# Design review: an antibody Fv against isomaltosyltransferase

The target was isomaltosyltransferase (ctsY) from Sporosarcina globispora, and the sequence used may represent a single domain.

Target sequence: VEYEAEFGVQSGVSTNTNHAGYTGTGFVDGFETLGDNVAFDVSVKAAGTYTMKVRYSSGAGNGSRAIYVNNTKVTDLALPQTTSWDTWGTATFSVSLSTGLNTVKVSYDGTSSLGINFDNIAIV

Starting Fv: VH: EVQLVESGGGLVQPGRSLRLSCAASGFTFDDYAIHWVRLAPGKGLEWVSGISWDSGSIGYADSVKGRFTISRDNAKNSLYLQMNSLRAEDTALYYCAKDRWHRKESYAFDVWGQGTTVTVSS VL: QSVVTQPPSASGSLGQSVTISCTGTSSDVGGHTYVSWYQQHPGKAPKLMIFEVSKRPSGVPDRFSGSKSGNTASLTVSGLQAEDEADYYCSSYAGSNLVFGGGTKLTVL

Folding the sequences together gives this model.
């Protein structure tokens, strides 16, 4: 199941289309103020460890974003540099999810770096 | 102190050429896109041209395409605008302006120079 | 060609609020969040007041605010002060170009 960034709940960030190769109707950028984020309601039938992936572009260098689940920080996800802002990469992480609804956030916090373009997030 | 300083303006006749320079200091020049914006009496601000940090993306306003060439020399922290086939309507105060975002376009200019005046007149 | 329209003038009394509009199309103001506002006093370089529709750079007072609805962006200046008298320009990404509005001269009465 893929969750398009532009259809998540956006706080401090925006949907744009000025680079090629995104899925859906755009990508999200504008992560620059602490707490800027996109949030998703992710529902699973069973509690457990899931692998999730983020599709992104990081043309300025090796970036990072914090992942929160149910308001608890899970990891600082490394987002290795892509060859350009029109090139997209995938980064994966493991996360414990509870049965039913979980709020998953891709967030700019005090350990996050660089601008990135965020396309989607998915359970692998 | 973050600064941009334009130079090279002057009085020239129509059809002639002029080269503007913009010297940058106080920031890592090759991490930022830089643009030329001009202010003509009675017309307000007009974007002229922009160039990305690595010169990989360049844009021009329709009014100057084919006549103006933007370039940068990152080793010298300098931006240039070669203006050929000048016309009276190119008369303006020319600013260089820095995009605010590190190696990412934001199209918002947080640092401007004081400008250099180009007057195109017989 | 993208065209962005501002009223040529606006006015308000000290302490009042004034809103300046910036109207474009779905190809520029309506289609992108790369909308900025600049203040320019006579003889001075432009100063960035708002970027990304509504964000303020450090040092810009919160009485300057920005918003967008459809193809129209707005700059609101509340609690007008004498030093707010200036020219105000919006700008928008427009695909391959950046475009400025024609400018609005704000007079404080």
């Amino acid at each position: 199941v893929e969750y398009e960034a532009e259809f998540g709940v956006q706080s401090g960030v925006s949907t744009n289309t000025n680079h090629a190769g995104y899925t859906g109707t755009g990508f999200v950028d504008g992560f620059e103020t602490l707490g800027d984020n996109v949030a998703f309601d992710v529902s699973v039938k069973a509690a457990g460890t899931y692998t999730m992936k983020v599709r992104y572009s990081s043309g300025a260098g090796n970036g990072s974003r914090a992942i929160y689940v149910n308001n608890t920080k899970v990891t600082d996800l490394a987002l290795p540099q892509t060859t350009s802002w029109d090139t997209w990469g995938t980064a994966t992480f493991s996360v414990s999810l509870s049965t039913g609804l979980n709020t998953v956030k891709v967030s700019y916090d005090g350990t996050s770096s660089l601008g990135i373009n965020f396309d989607n997030i998915a359970i692998v | 102190e973050v600064q941009l300083v334009e130079s090279g303006g002057g009085l020239v006749q129509p059809g002639r050429s002029l080269r503007l320079s913009c010297a940058a200091s106080g920031f890592t020049f090759d991490d930022y896109a830089i643009h030329w914006v001009r202010l003509a009496p009675g017309k307000g601000l007009e974007w002229v041209s922009g160039i990305s940090w690595d010169s990989g993306s360049i844009g021009y306003a329709d009014s100057v395409k084919g006549r103006f060439t933007i370039s940068r020399d990152n080793a010298k922290n300098s931006l240039y605008l070669q203006m050929n086939s000048l016309r009276a309507e190119d008369t303006a105060l020319y600013y260089c302006a820095k995009d605010r975002w590190h190696r990412k376009e934001s199209y918002a200019f947080d640092v401007w120079g004081q400008g250099t005046t180009v007057t195109v007149s017989s | 060609q993208s065209v962005v329209t501002q009223p040529p003038s606006a006015s308000g009394s000290l302490g009042q609020s004034v809103t300046i509009s910036c109207t474009g199309t779905s190809s520029d103001v309506g289609g992108h969040t790369y909308v900025s506002w600049y203040q320019q006093h006579p003889g001075k370089a432009p100063k960035l007041m708002i970027f990304e529709v509504s964000k303020r750079p450090s040092g810009v007072p919160d009485r300057f605010s920005g918003s967008k609805s459809g193809n129209t962006a707005s700059l609101t200046v509340s609690g007008l002060q004498a030093e707010d008298e200036a020219d105000y320009y919006c700008s928008s990404y427009a695909g391959s170009n950046l475009v400025f509005g024609g400018g609005t001269k704000l007079t404080v009465l």

The site spanned strands and loops. It included a polar stretch from Ser14 to Asn18, the acidic Asp29 and Glu32, and nonpolar surface at Ala60, Trp85 and Leu114.

Numbering is sequential along each chain and follows no antibody scheme. Binder residues are marked heavy or light, and all others belong to the target. Both the structures and the binding changes were computed, not observed in experiments.

## 1. Heavy R103M

For the heavy R103M variant, predicted affinity fell sharply relative to the starting design. In CDR-H3, the arginine had rested against Ala60 and made a backbone hydrogen bond to Trp85. With methionine, the complex could not be modelled reliably. Methionine has the same backbone, so arginine's charge or reach may have helped position the loop. The starting design was kept.

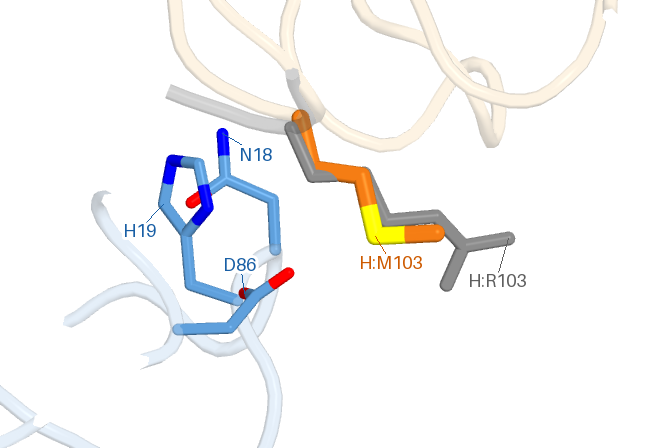
Heavy R103M is shown with the old binder overlaid on the new pose, the old side chain gray, the new one orange, and target Asn18, His19 and Asp86 blue. In every panel, a dashed line is a polar contact in that particular model; a bond that most other predictions lack is treated as absent in the text.

## 2. Light H32S and E52Q

Light H32S with light E52Q was expected to weaken binding. In CDR-L1, the histidine had grazed Asn16 and Thr17, whereas serine found no lasting contact. In CDR-L2, glutamine removed a negative charge near Glu32 but only brushed that residue and Gly30. Contacts shifted elsewhere too: heavy Lys104 gained packing on Asp29, while heavy Trp53 lost Trp85. Neither replacement could be blamed alone, and both were dropped.

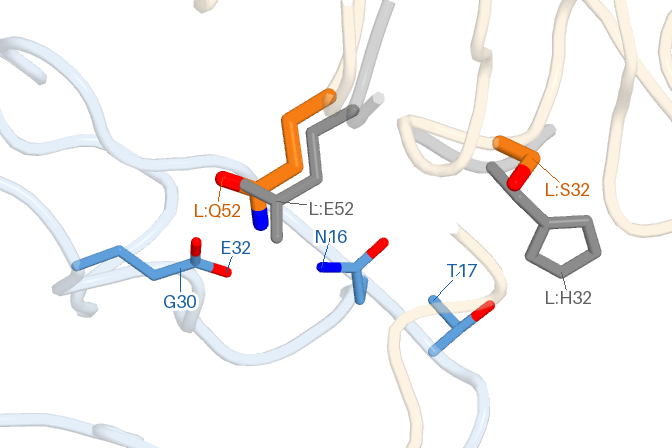
Light E52Q and H32S are shown with target Asn16, Thr17, Gly30 and Glu32.

## 3. Heavy K104M and light Y34L

The computed verdict on heavy K104M with light Y34L was greatly reduced binding. The lysine had formed a salt bridge with Asp29, lain against Trp85 and hydrogen-bonded to Asn117. The tyrosine had hydrogen-bonded to Asn18 and Asp29. No dependable binding arrangement emerged, plausibly because nonpolar side chains deprived Asp29 of its partners. The pair was not kept.

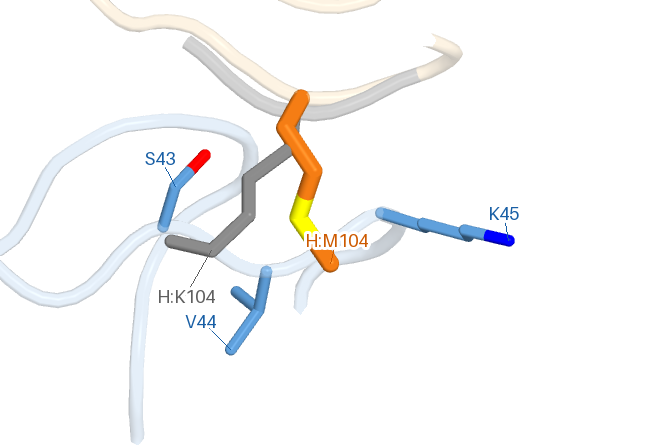
Heavy K104M is shown with target Ser43, Val44 and Lys45, the old binder overlaid on the new pose.

## 4. Heavy H102Y and light H32Y

With heavy H102Y and light H32Y, predicted affinity rose greatly over the starting design. Heavy His102 had only skimmed Ala60 and Leu114, and tyrosine packed against both. Light Tyr32 settled against Asn18, replacing faint contact with Asn16 and Thr17. The larger rings probably filled space the histidines had left open, though their separate contributions were unresolved. This became the best design so far.

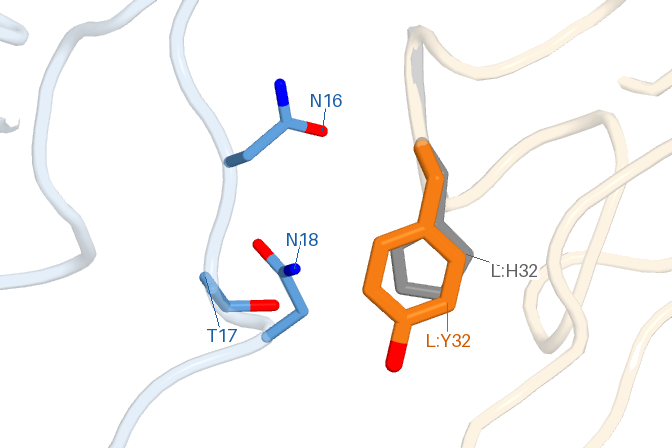
Light H32Y is shown with target Asn16, Thr17 and Asn18.

## 5. Light Y34F

Light Y34F was predicted to weaken binding severely compared with the best design so far. The tyrosine had packed against Asn16, Asn18 and Asp29 and hydrogen-bonded to Asn18 and Asp29. With phenylalanine, the binder's placement became uncertain. Only the hydroxyl had been removed, which suggested that its hydrogen bonds helped anchor the interface. Tyrosine stayed.

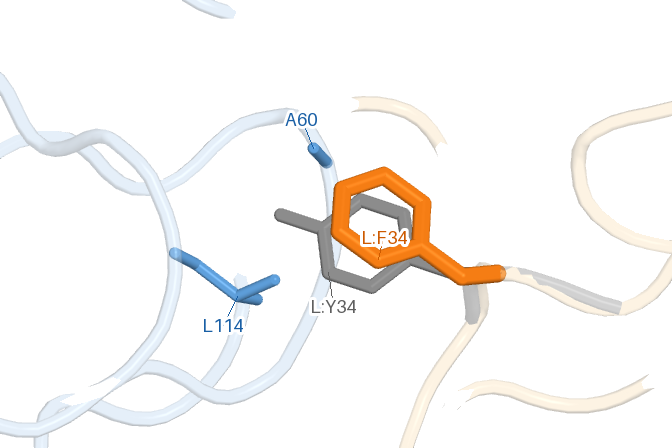
Light Y34F is shown with target Ala60 and Leu114, the old binder overlaid on the new pose.

## 6. Heavy Y102H and light Y32T

The modelled verdict on heavy Y102H with light Y32T was much weaker binding. The heavy tyrosine had covered Ala60 and Leu114, and the light one had met Asn18. Without them, no trustworthy complex was obtained. This supported the value of the pair without showing which mattered more, and both tyrosines were retained.

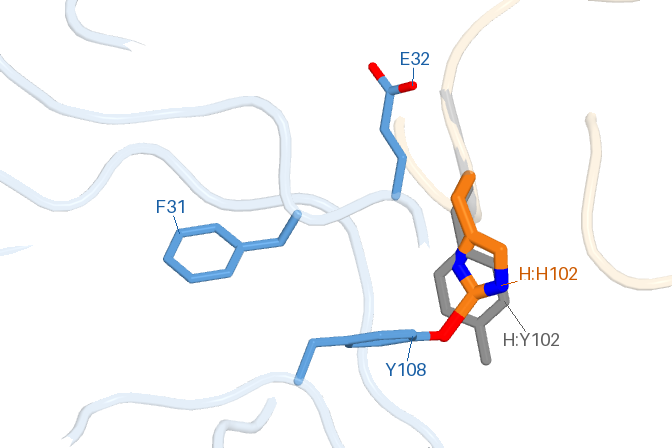
Heavy Y102H is shown with target Phe31, Glu32 and Tyr108, the old binder overlaid on the new pose.

## 7. Light T33E

For the light T33E variant, predicted affinity dropped steeply. The CDR-L1 threonine had sat against Ser14 and hydrogen-bonded to Asn16, while the glutamate variant could not be placed with confidence. A longer, negative side chain may have been ill suited to a site already containing Asp29 and Glu32. The replacement was discarded.

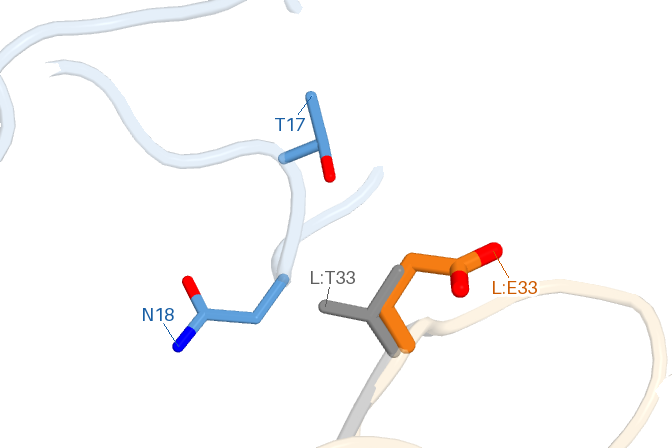
Light T33E is shown with target Thr17 and Asn18, the old binder overlaid on the new pose.

## 8. Heavy K104R

Heavy K104R was expected to weaken binding greatly. Lysine had paired with Asp29, hydrogen-bonded to Asn117 and fitted against Trp85 and Gly115. Arginine preserved the charge but left the binding geometry unresolved. Charge alone therefore seemed insufficient, perhaps because the broad guanidinium group could not fit where lysine's compact amine did. Lysine stayed.

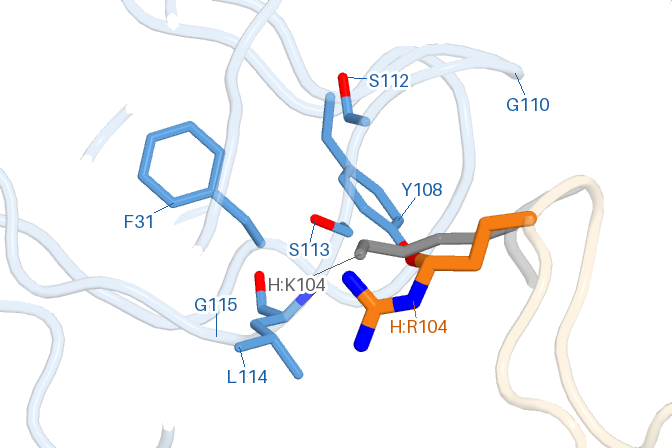
Heavy K104R is shown with target Phe31, Tyr108, Leu114 and Gly115 among others, the old binder overlaid on the new pose.

## 9. Light T33N

The computed verdict on light T33N was improved binding. Asparagine kept the Ser14 packing and the backbone hydrogen bond to Asn16, and traded threonine's other bonding with Asn16 for a hydrogen bond to the Thr15 backbone. Its neutral amide can donate hydrogen bonds, unlike glutamate's carboxylate, which may explain their different outcomes. This became the best design so far.

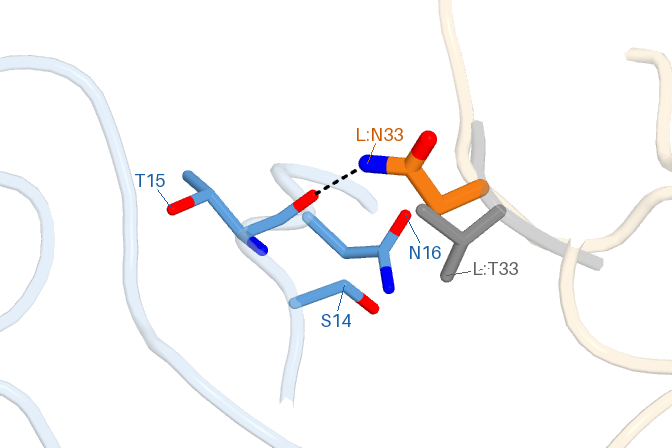
Light T33N is shown with target Ser14, Thr15 and Asn16.

## 10. Heavy W101K

For the heavy W101K variant, predicted affinity stayed about level. The CDR-H3 tryptophan had lain over Asp29 and Gly30 and hydrogen-bonded to Glu32. Lysine instead formed a salt bridge with Glu32, while light Lys55 lost its own bridge to that residue. Gains and losses may have cancelled, and tryptophan was kept.

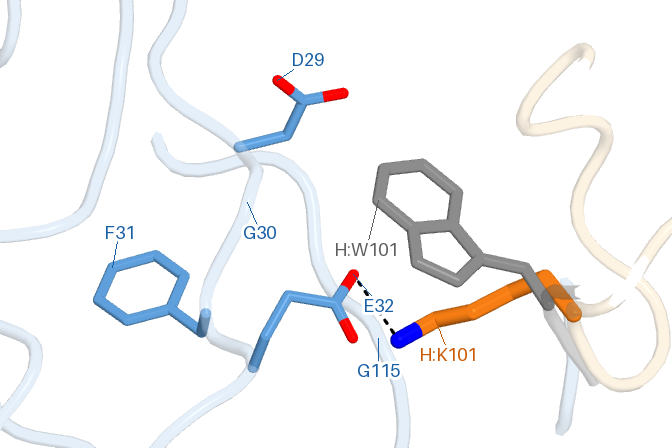
Heavy W101K is shown with target Asp29, Gly30, Phe31, Glu32 and Gly115.

## 11. Light E52Y

Light E52Y was predicted to strengthen binding. Glutamate had held a like charge near Glu32. Tyrosine packed against Val13, Ser14, Asp29 and Gly30, and hydrogen-bonded to the Asp29 side chain and the backbones of Ser14, Asp29 and Gly30. Light Tyr34 gained a hydrogen bond to Asn16, although light Lys55 lost its bridge to Glu32.

Glutamine had also removed the charge in variant 2, so the new contacts probably mattered beyond relieving repulsion, though that variant's second replacement blurred the comparison. Light E52Y joined the best design so far.

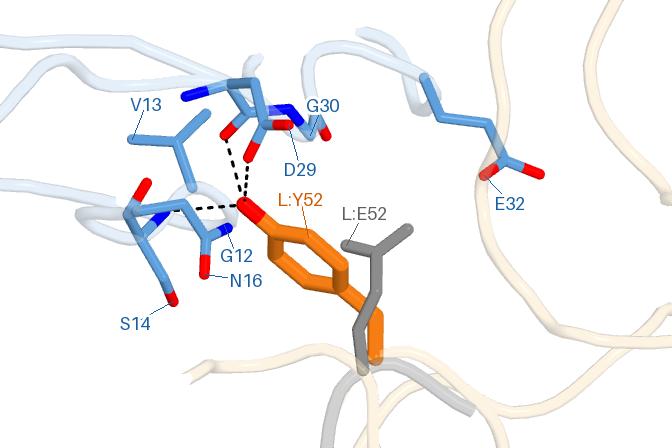
Light E52Y is shown with target Gly12, Val13, Ser14, Asn16, Asp29, Gly30 and Glu32.

## 12. Light F51K

The modelled verdict on light F51K was reduced binding. This framework phenylalanine had leaned on Glu32, and lysine made a salt bridge there instead. However, light Tyr52 lost its Val13 packing and its bond to the Ser14 backbone, and light Tyr34 lost its bond to Asn16. The ring may have helped position those tyrosines, and it was retained.

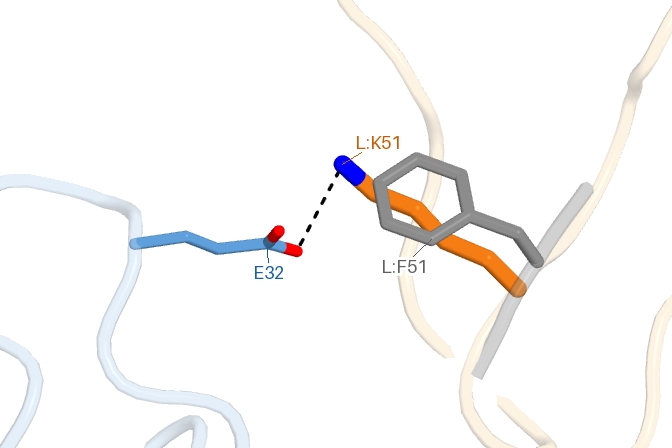
Light F51K is shown with target Glu32.

## 13. Light Y34L

With light Y34L alone, predicted affinity fell far below that of the best design so far. Tyrosine had packed against and hydrogen-bonded to Asn16, Asn18 and Asp29, whereas leucine kept only the Asn18 packing. Light Asn33 and light Tyr52 also lost contacts. As with phenylalanine, a nonpolar side chain seemed unable to satisfy this polar patch, and tyrosine stayed.

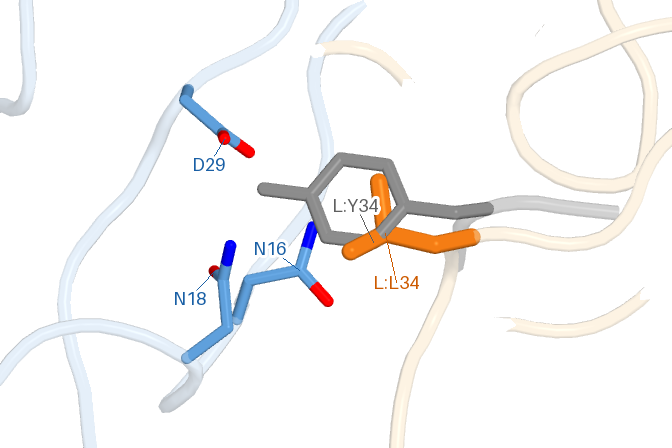
Light Y34L is shown with target Asn16, Asn18 and Asp29.

## 14. Heavy Y107T and light F51H

Heavy Y107T with light F51H was expected to weaken binding. In CDR-H3, threonine lost the tyrosine's marginal contact with Asn18, while light His51 only grazed Glu32. Heavy Glu105 gained contacts with Asn18 and His19, but heavy Trp53 left Trp85, and heavy Trp101 lost its Gly30 packing and Glu32 hydrogen bond. The effects of the replacements could not be separated, and neither was kept.

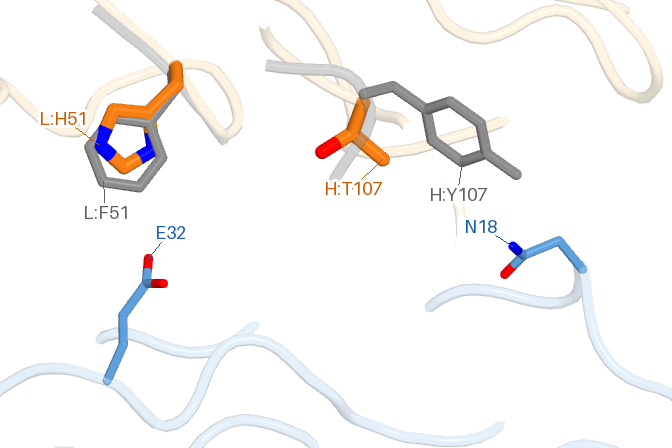
Light F51H and heavy Y107T are shown with target Asn18 and Glu32.

## The final design

Variant 11 was the best overall, carrying heavy H102Y and light H32Y, T33N and E52Y. It was predicted to bind far better than the start, with a confidently modelled interface.

Final Fv: VH: EVQLVESGGGLVQPGRSLRLSCAASGFTFDDYAIHWVRLAPGKGLEWVSGISWDSGSIGYADSVKGRFTISRDNAKNSLYLQMNSLRAEDTALYYCAKDRWYRKESYAFDVWGQGTTVTVSS VL: QSVVTQPPSASGSLGQSVTISCTGTSSDVGGYNYVSWYQQHPGKAPKLMIFYVSKRPSGVPDRFSGSKSGNTASLTVSGLQAEDEADYYCSSYAGSNLVFGGGTKLTVL

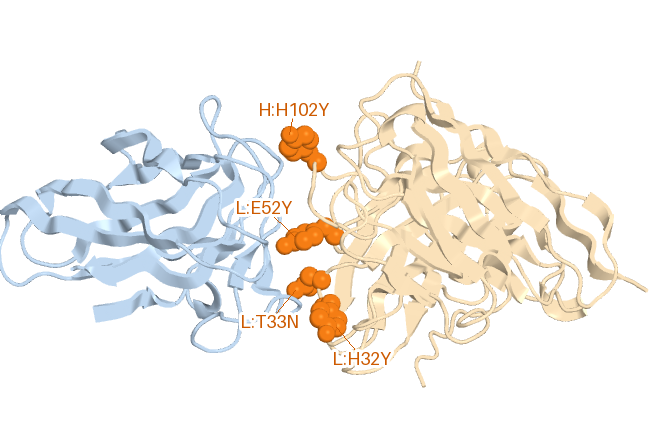
The whole final complex is shown with the target pale blue, the binder pale orange and the side chains that differ from the start as orange spheres.

## What this target wanted from a binder

The predictions favored precise polar partners around Asp29: lysine at heavy 104 and tyrosines at light 34 and 52. Around that core they favored asparagine at light 33, reaching the Thr15 backbone, and tyrosines at heavy 102 and light 32, which were assessed only together. They also favored keeping arginine at heavy 103 and phenylalanine at light 51, while heavy 101 accepted tryptophan or lysine.

They argued against nonpolar side chains at light 34, glutamate at light 33, methionine at heavy 103 and even the conservative arginine at heavy 104. Although the site was acidic, trading an aromatic ring for a salt bridge to Glu32 brought no predicted gain.